A nanobody against a Methylobacteriaceae phasin

A methionine on one of the target's helices lay beneath four side chains of the starting nanobody, amid a largely nonpolar surface with charged residues at its edge. The target was a phasin protein from Methylobacteriaceae, possibly a single domain of it. All structures here were modelled, and all binding outcomes were predictions drawn from them, not measurements.

Target sequence: MSVETLRQQGADACRAYFAELGDDFTELTAAGRGDMVMMALTARAITSASEAVGIHDAANMQTFAEGFVKQANAEIQVLRGKLLITPTLNRCRTL

Starting nanobody: QVQLQESGGGLVQPGGSLRLSCAASGSFGDDDVLGWYRQVPGKERELVATIFPFGFASFADSARGRFTISRGNAKNTVYLQMNNLKPEDTAVYYCWSLDPRGRLIPTWGQGTQVTVSS

Backbone model:
Amino acid sequence: MSVETLRQQGADACRAYFAELGDDFTELTAAGRGDMVMMALTARAITSASEAVGIHDAANMQTFAEGFVKQANAEIQVLRGKLLITPTLNRCRTL
Amino acid sequence: QVQLQESGGGLVQPGGSLRLSCAASGSFGDDDVLGWYRQVPGKERELVATIFPFGFASFADSARGRFTISRGNAKNTVYLQMNNLKPEDTAVYYCWSLDPRGRLIPTWGQGTQVTVSS
Repeated sequence: MSVETLRQQGADACRAYFAELGDDFTELTAAGRGDMVMMALTARAITSASEAVGIHDAANMQTFAEGFVKQANAEIQVLRGKLLITPTLNRCRTL
Repeated sequence: QVQLQESGGGLVQPGGSLRLSCAASGSFGDDDVLGWYRQVPGKERELVATIFPFGFASFADSARGRFTISRGNAKNTVYLQMNNLKPEDTAVYYCWSLDPRGRLIPTWGQGTQVTVSS
């Protein structure tokens, strides 16, 4: 399996997790509990990687997890952007 | 609902070691995230160490290299081994658990005092 394909599988697993628990992540982020969000994401990255490639395949575990984490960071940025836009005027973010 | 009880705190000299234990009223799930926070009075809780599925671990910078975290064999205990303790490690230490498949609300223990002083 190519490195690019495996990274994409990691990203897809992350998207699936956000679809499963997205309201909980939004609520926790708004409450300042991003630490809980990150812990949950880390755990799912590990278990999803193990299911996809096996826990003993360290290199492919890492590649899958990189794709997962990159997607998680993108999803978190979207959540933070929505929270800043939705509850307040966005003039303070001038650019 | 899992309930958590910490033990192993106490008074220790600088450079000394302590092993904290956290016992659950039931079994932790295989996917559960477990860990330790600490709190100095008047300050916010600080994440110290986290253990993830398959034994992957993460540590605060202040703990890295001195502390280790592990699960007990019976899946109802988590340990924090603290070595080369410093006065700055003085705090109340809390065990916690999180089920990443359910509501993301952690379960907390009641805390155990660690005091590092001459």

Numbering runs sequentially along each chain, without an antibody scheme. Every swap was made in the binder, and the residues it is said to touch belong to the target.

1. D31L in CDR1, F54Y in CDR2 and L104E in CDR3 came together. D31 had grazed the target's A43 and T47, F54 had covered I46, T47, S50 and I55, and L104 had rested on F25, L28 and A40. Checked in silico, the trio looked like a large downgrade and was dropped. No reliable pose emerged. A charge placed against the nonpolar F25 patch was a plausible cause, though not an isolated one.

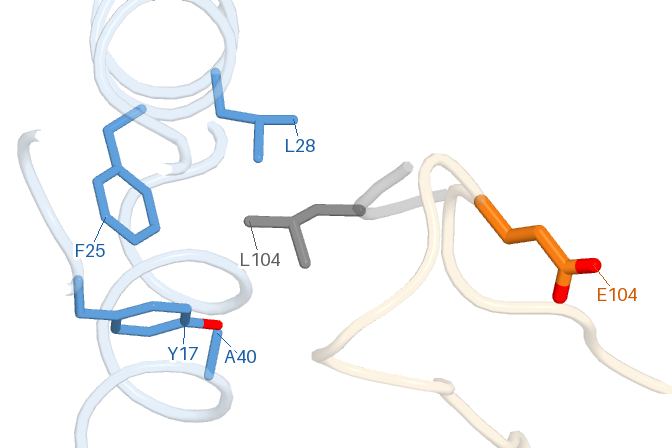
L104E, laid onto the earlier pose near Y17, F25, L28 and A40, with the old side chain gray, the new one orange and target residues blue. Throughout, dashed lines are the polar contacts of just the one model drawn; some don't hold up in repeat predictions, and the text doesn't count them.

2. F52Y in CDR2 accompanied R101S and R103K in CDR3. F52 had lain across the target's M39, T42, A43 and I46, R101 had brushed E20 and R44, and R103 had formed a salt bridge with D24. Scoring suggested better binding, and all three were carried forward. Y52 and S101 kept their predecessors' partners while K103 only skimmed D24, so the contacts did not explain the gain.

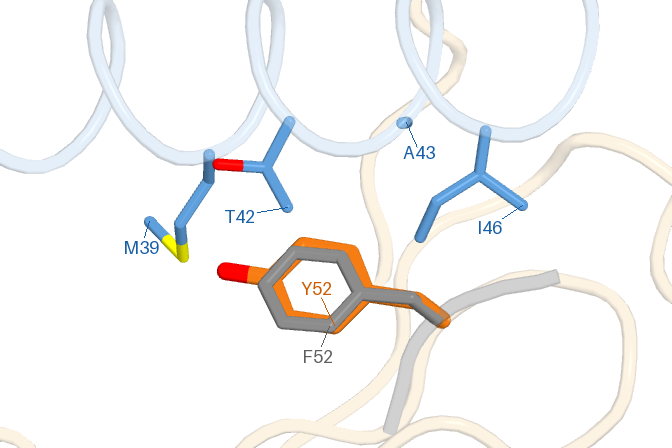
F52Y beside the target's M39, T42, A43 and I46.

3. G55N changed a CDR2 glycine with no lasting target contact. Following the swap, the target was predicted to be bound about as well as by the best design so far, which stood. The asparagine found no partner either.

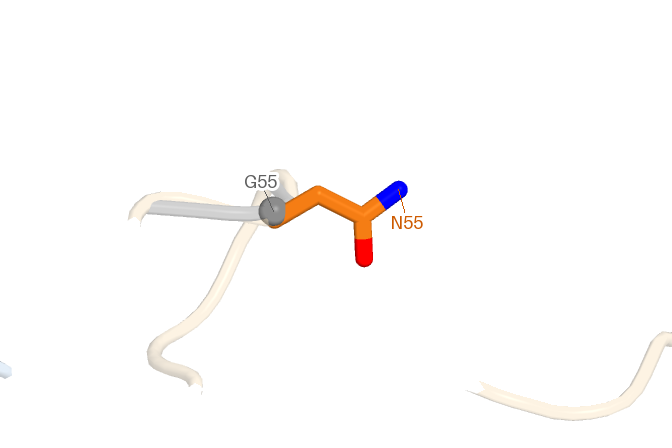
G55N, with no target residue close enough to draw.

4. V33L, F56V and P100A altered one residue in each CDR. V33 had touched the target's M39, F56 had covered I46 and I55, and P100 had met A43 while hydrogen-bonding to Y17 through its backbone. In silico this looked like a large downgrade and was discarded. L33 added A43 and A100 kept only the backbone bond. V56 no longer reached I55, so losing the ring may have contributed.

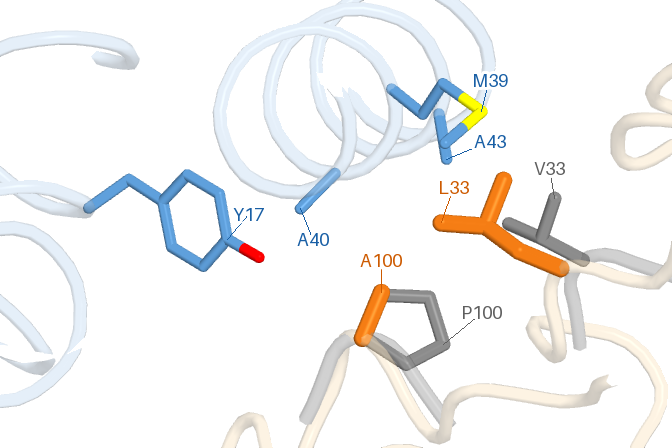
P100A and V33L with the target's Y17, M39, A40 and A43.

5. T50Y and F54V in CDR2 joined W96L in CDR3. T50 and W96 had both pressed on the target's M39, and F54 on I46, S50 and I55. Scoring suggested far poorer binding, and none was kept. Y50 still met M39, but L96 hardly did, and V54 retained only I55. The two smaller side chains probably left nonpolar surface uncovered.

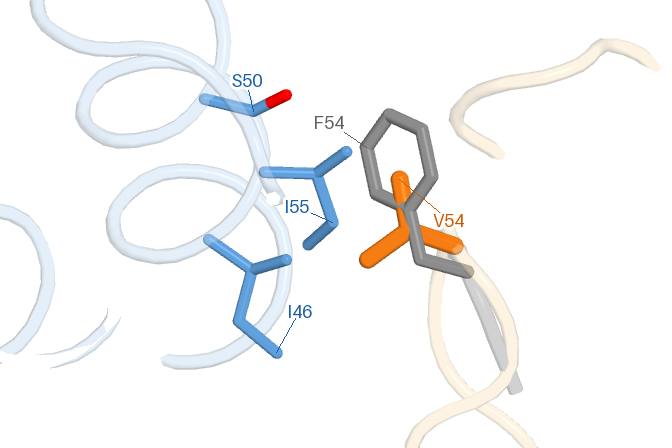
F54V near the target's I46, S50 and I55.

6. Y52E, L104I and P106M replaced the ring over the target's M39, T42, A43 and I46, the leucine on L21, F25, L28 and A40, and a CDR3 proline on M36. Following these swaps, predicted binding was far worse, and they were dropped. The model gave no dependable pose. An acid on the nonpolar helix face was one suspect among the three.

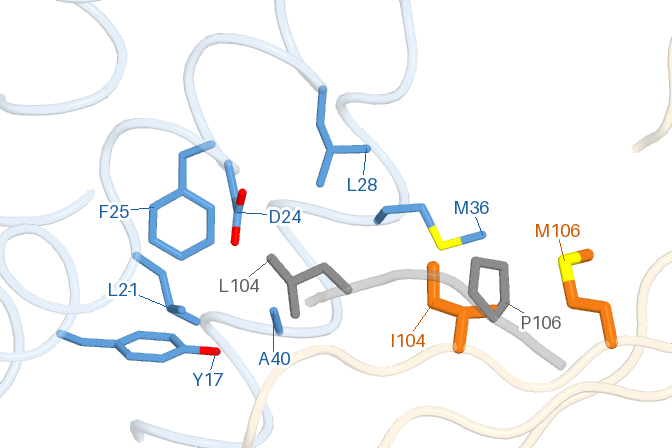
L104I and P106M, laid onto the earlier pose near the target's L21, F25, L28, M36 and A40.

7. P106E alone replaced the proline on the target's M36. Checked in silico, it looked like an upgrade and joined the best design so far. E106 kept M36 and added a salt bridge to the target's R33, while contact with A40 passed from the binder's L104 to L98. Glutamate probably suited this spot because its carbon stem could lie against methionine while its tip met arginine.

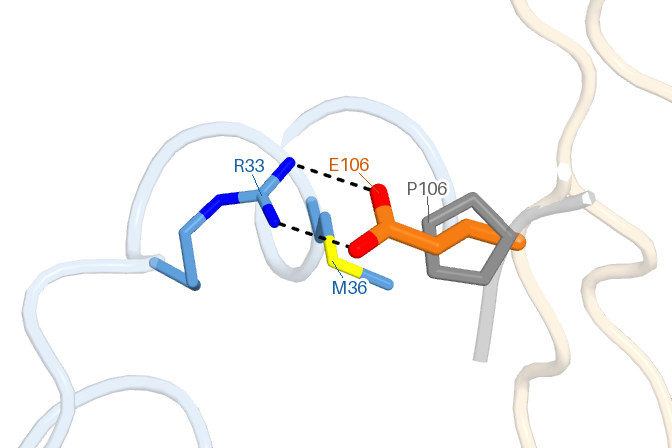
P106E with the target's R33 and M36.

8. T50Y and Y52E were combined with L98I in CDR3. T50 had by now only grazed the target's M39, Y52 had spanned M39, T42, A43 and I46, and L98 had touched A40. Scoring suggested poorer binding, and the set was rejected. Y50 met M39, but E52 lost it and I98 made only glancing contacts. A new hydrogen bond from E52 to the A43 backbone may have been poor compensation for the ring.

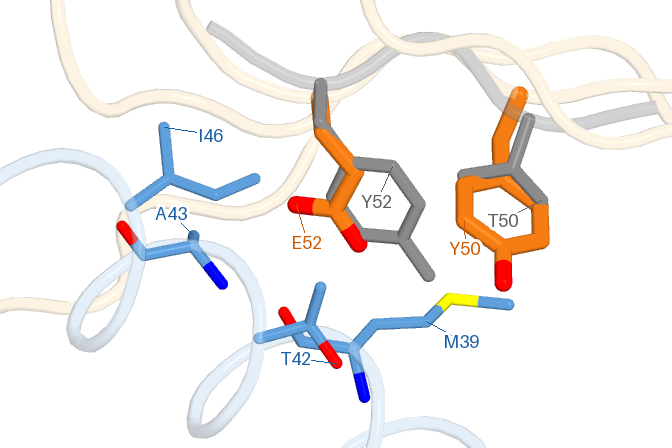
Y52E and T50Y against the target's M39, T42, A43 and I46.

9. K103R restored arginine where lysine had held no steady contact. Following the swap, the target was expected to be bound about equally well, so lysine stayed. The salt bridge to the target's D24 returned, but at the edge of the site it presumably gained little over contact with water.

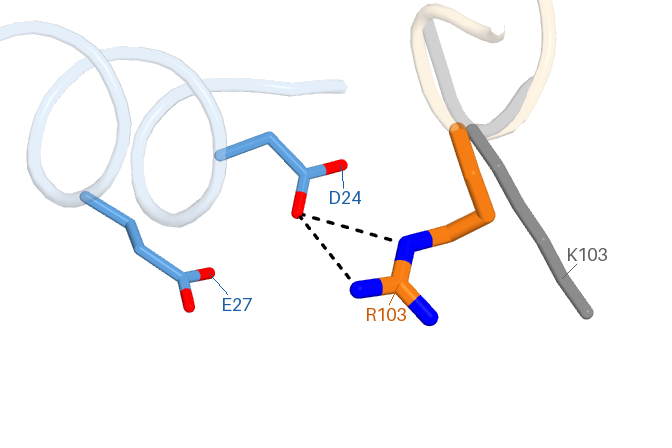
K103R near the target's D24 and E27.

10. P53A in CDR2 came with S101L and G102L in CDR3. P53 had sat on the target's A43 and T47, S101 had skimmed R44, and G102 had skimmed E20, L21 and D24. In silico the set looked like a downgrade and was left behind. All three new residues made only faint contact, so the leucines apparently did not replace the packing lost with proline.

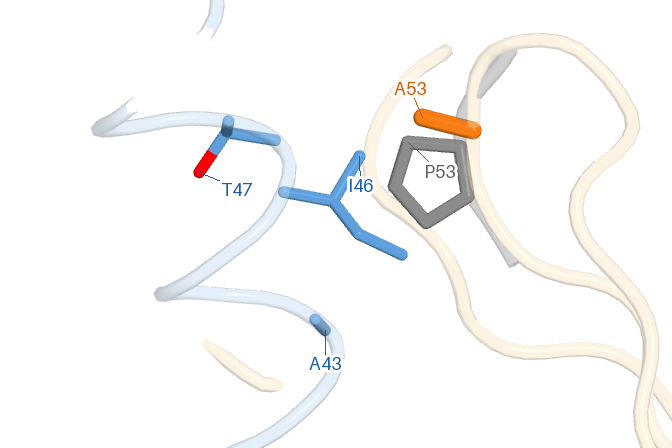
P53A beside the target's A43, I46 and T47.

11. Y52M, F54Y and G102R were tried together. Y52 had covered the target's M39, T42, A43 and I46, F54 had covered I46, S50 and I55, and G102 had brushed E20, L21 and D24. Scoring suggested poorer binding, and none was retained. M52 and Y54 kept the same partners, Y54 added a hydrogen bond to S50, and R102 grazed L21 and D24. These contacts did not account for the decline.

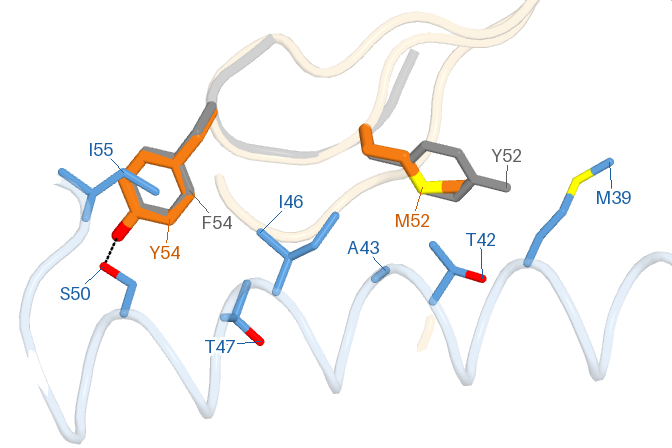
Y52M and F54Y along the target's M39, T42, A43, I46, S50 and I55.

12. L98Y enlarged the leucine on the target's A40. Following the swap, predicted binding matched the best design so far, which was unchanged. Y98 reached M36, M39 and A40 and hydrogen-bonded to the M36 backbone. Losses elsewhere may have offset this, including the binder's V33 on M39 and its framework Y37 bond to D35.

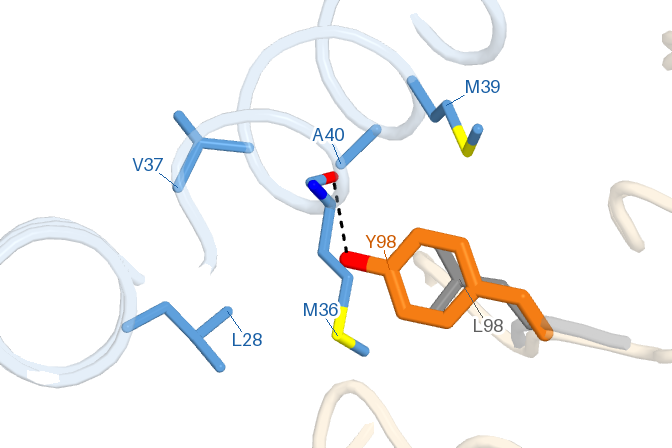
L98Y among the target's M36, M39 and A40.

13. Y52T, P53I and W96D changed the tyrosine spanning the target's M39 to I46, the proline on A43 and T47, and the tryptophan on M39. Checked in silico, they looked like a large downgrade and were discarded. No trustworthy pose was found. Removing two rings from M39 and setting a charge beside it probably disrupted the nonpolar core.

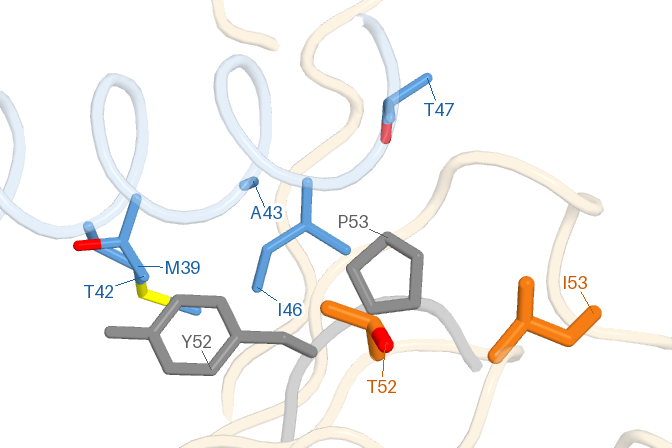
Y52T and P53I by the target's M39, T42, A43, I46 and T47.

14. L98F again replaced the leucine on the target's A40. Scoring suggested essentially unchanged binding, and leucine remained. F98 spread over M36, M39 and A40, but as with tyrosine, the wider coverage seemed to add little.

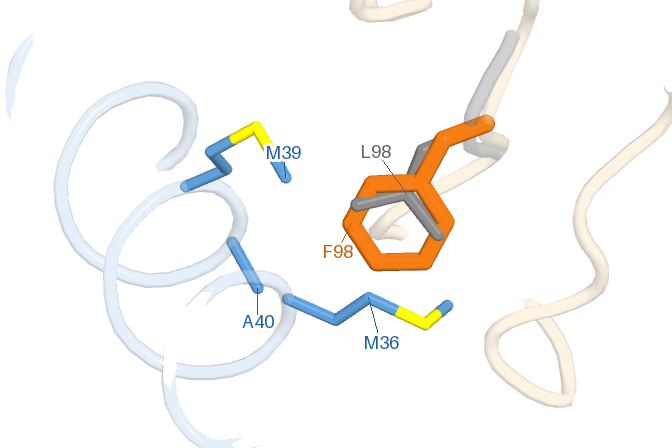
L98F with the target's M36, M39 and A40.

15. D31L alone changed an aspartate that now rested on the target's T47. Following the swap, the target was predicted to be bound about as well as before, and D31 stayed. L31 only brushed T47, while contacts elsewhere came and went. This swap was therefore unlikely to explain round 1 by itself.

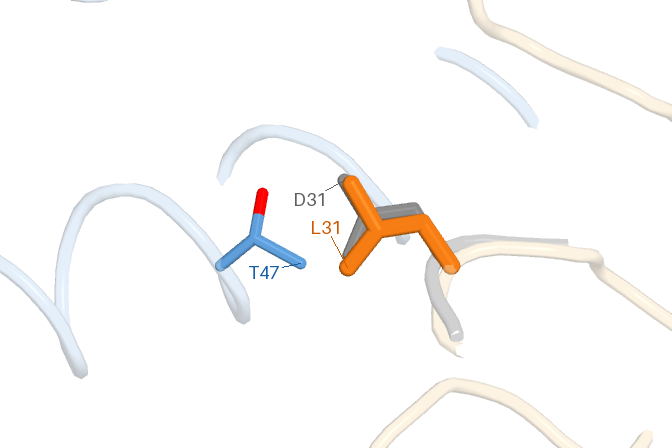
D31L next to the target's T47.

16. L98W, P100L and E106I all fell in CDR3. L98 had touched the target's A40, P100 had met Y17, A40 and A43, and E106 had engaged R33 and M36. In silico they looked like a large downgrade and were dropped. W98 covered M36, M39 and A40, but L100 lost the Y17 bond and A43, and I106 lost the salt bridge. Giving up the charge pair gained in round 7 probably contributed.

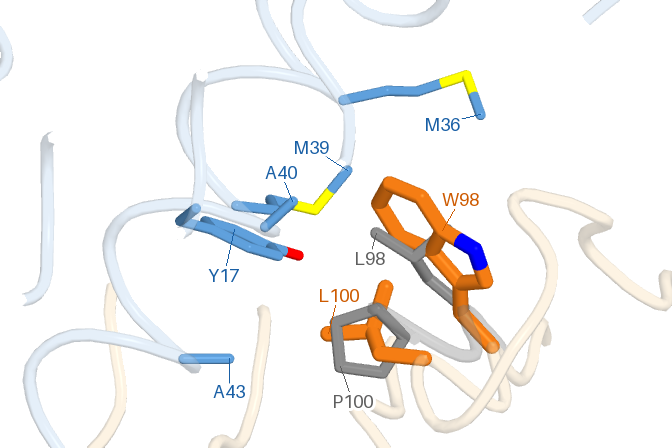
P100L and L98W near the target's Y17, M36, M39, A40 and A43.

17. D31A shortened the aspartate on the target's T47. Scoring suggested about the same binding, so it was not adopted. A31 grazed A43 and T47, consistent with a peripheral position indifferent to charge.

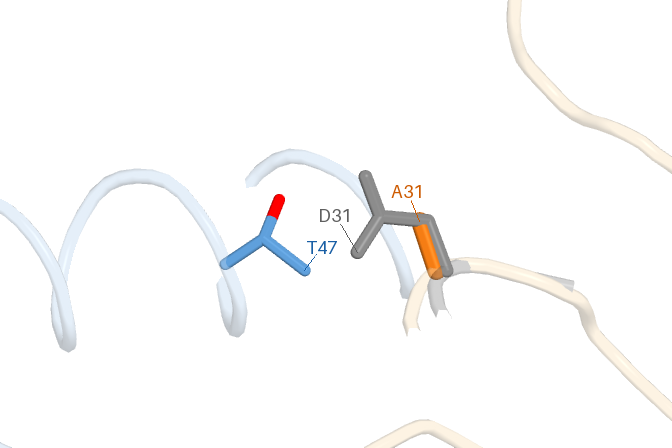
D31A next to the target's T47.

18. G102S changed the glycine skirting the target's E20, L21 and D24. Following the swap, expected binding was level with the best design so far, and glycine stayed. S102 barely reached E20 and L21, apparently fitting without adding anything useful.

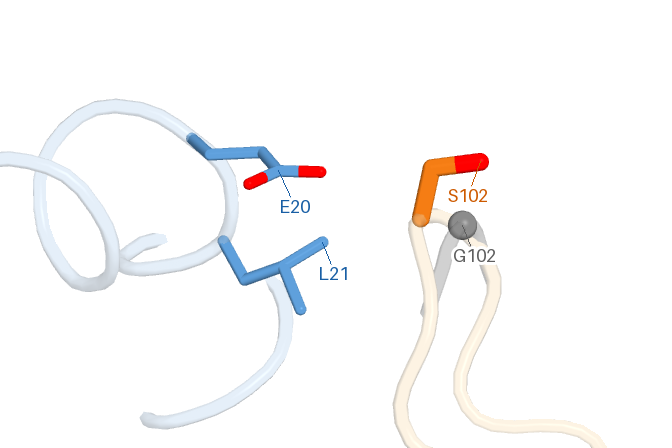
G102S near the target's E20 and L21.

19. F54Y was combined with D99R and P100T in CDR3. F54 had covered the target's I46, S50 and I55, D99 had lacked a steady partner, and P100 had met Y17, A40 and A43. Checked in silico, the trio looked like an upgrade and was kept. Y54 hydrogen-bonded to S50 but left I46, R99 found no partner, and T100 kept Y17 and A40. Nearby, S101 bonded to R44, the G102 backbone to E20, and K103 paired with D24. Replacing proline may have let the loop settle, though no swap could be credited alone.

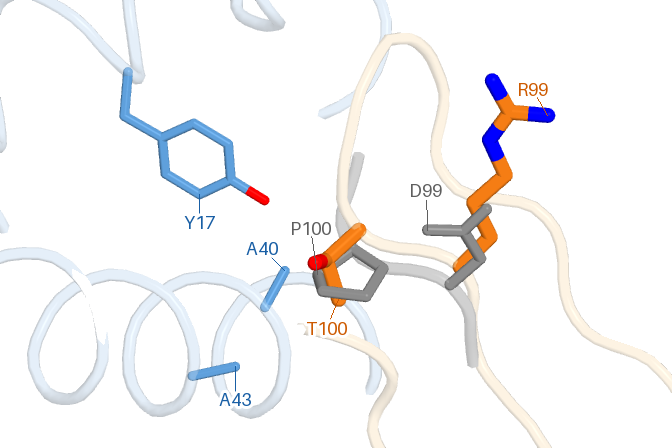
P100T and D99R with the target's Y17, A40 and A43.

The best design overall came from round 19 and carried F52Y, F54Y, D99R, P100T, R101S, R103K and P106E. It had a confidently modelled interface and was predicted to bind far better than the start.

Final nanobody: QVQLQESGGGLVQPGGSLRLSCAASGSFGDDDVLGWYRQVPGKERELVATIYPYGFASFADSARGRFTISRGNAKNTVYLQMNNLKPEDTAVYYCWSLRTSGKLIETWGQGTQVTVSS

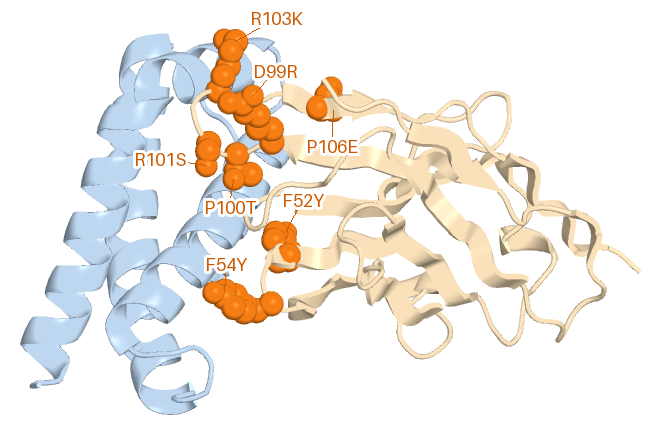
The final complex, with the target pale blue, the binder pale orange and side chains that differ from the start as orange spheres.

The predictions favored broad nonpolar cover of the target's helix from M39 to S50 and of I55 beyond it. The binder supplied this with rings at 52, 54, 56 and 96, proline at 53, and V33 and framework L47 flanking M39. They also favored keeping L104 on the target's L21, F25, L28 and A40. Around this core they favored polar partners, most clearly glutamate at 106 for the target's R33. Hydrogen bonds from Y54 and the binder's 100 to 102 stretch accompanied the last gain.

Single swaps at binder positions 31, 55, 98, 102 and 103 made little predicted difference, even when they added contacts. The predictions argued against shrinking the rings or placing acids at 52, 96 or 104, although that evidence came entirely from combined swaps.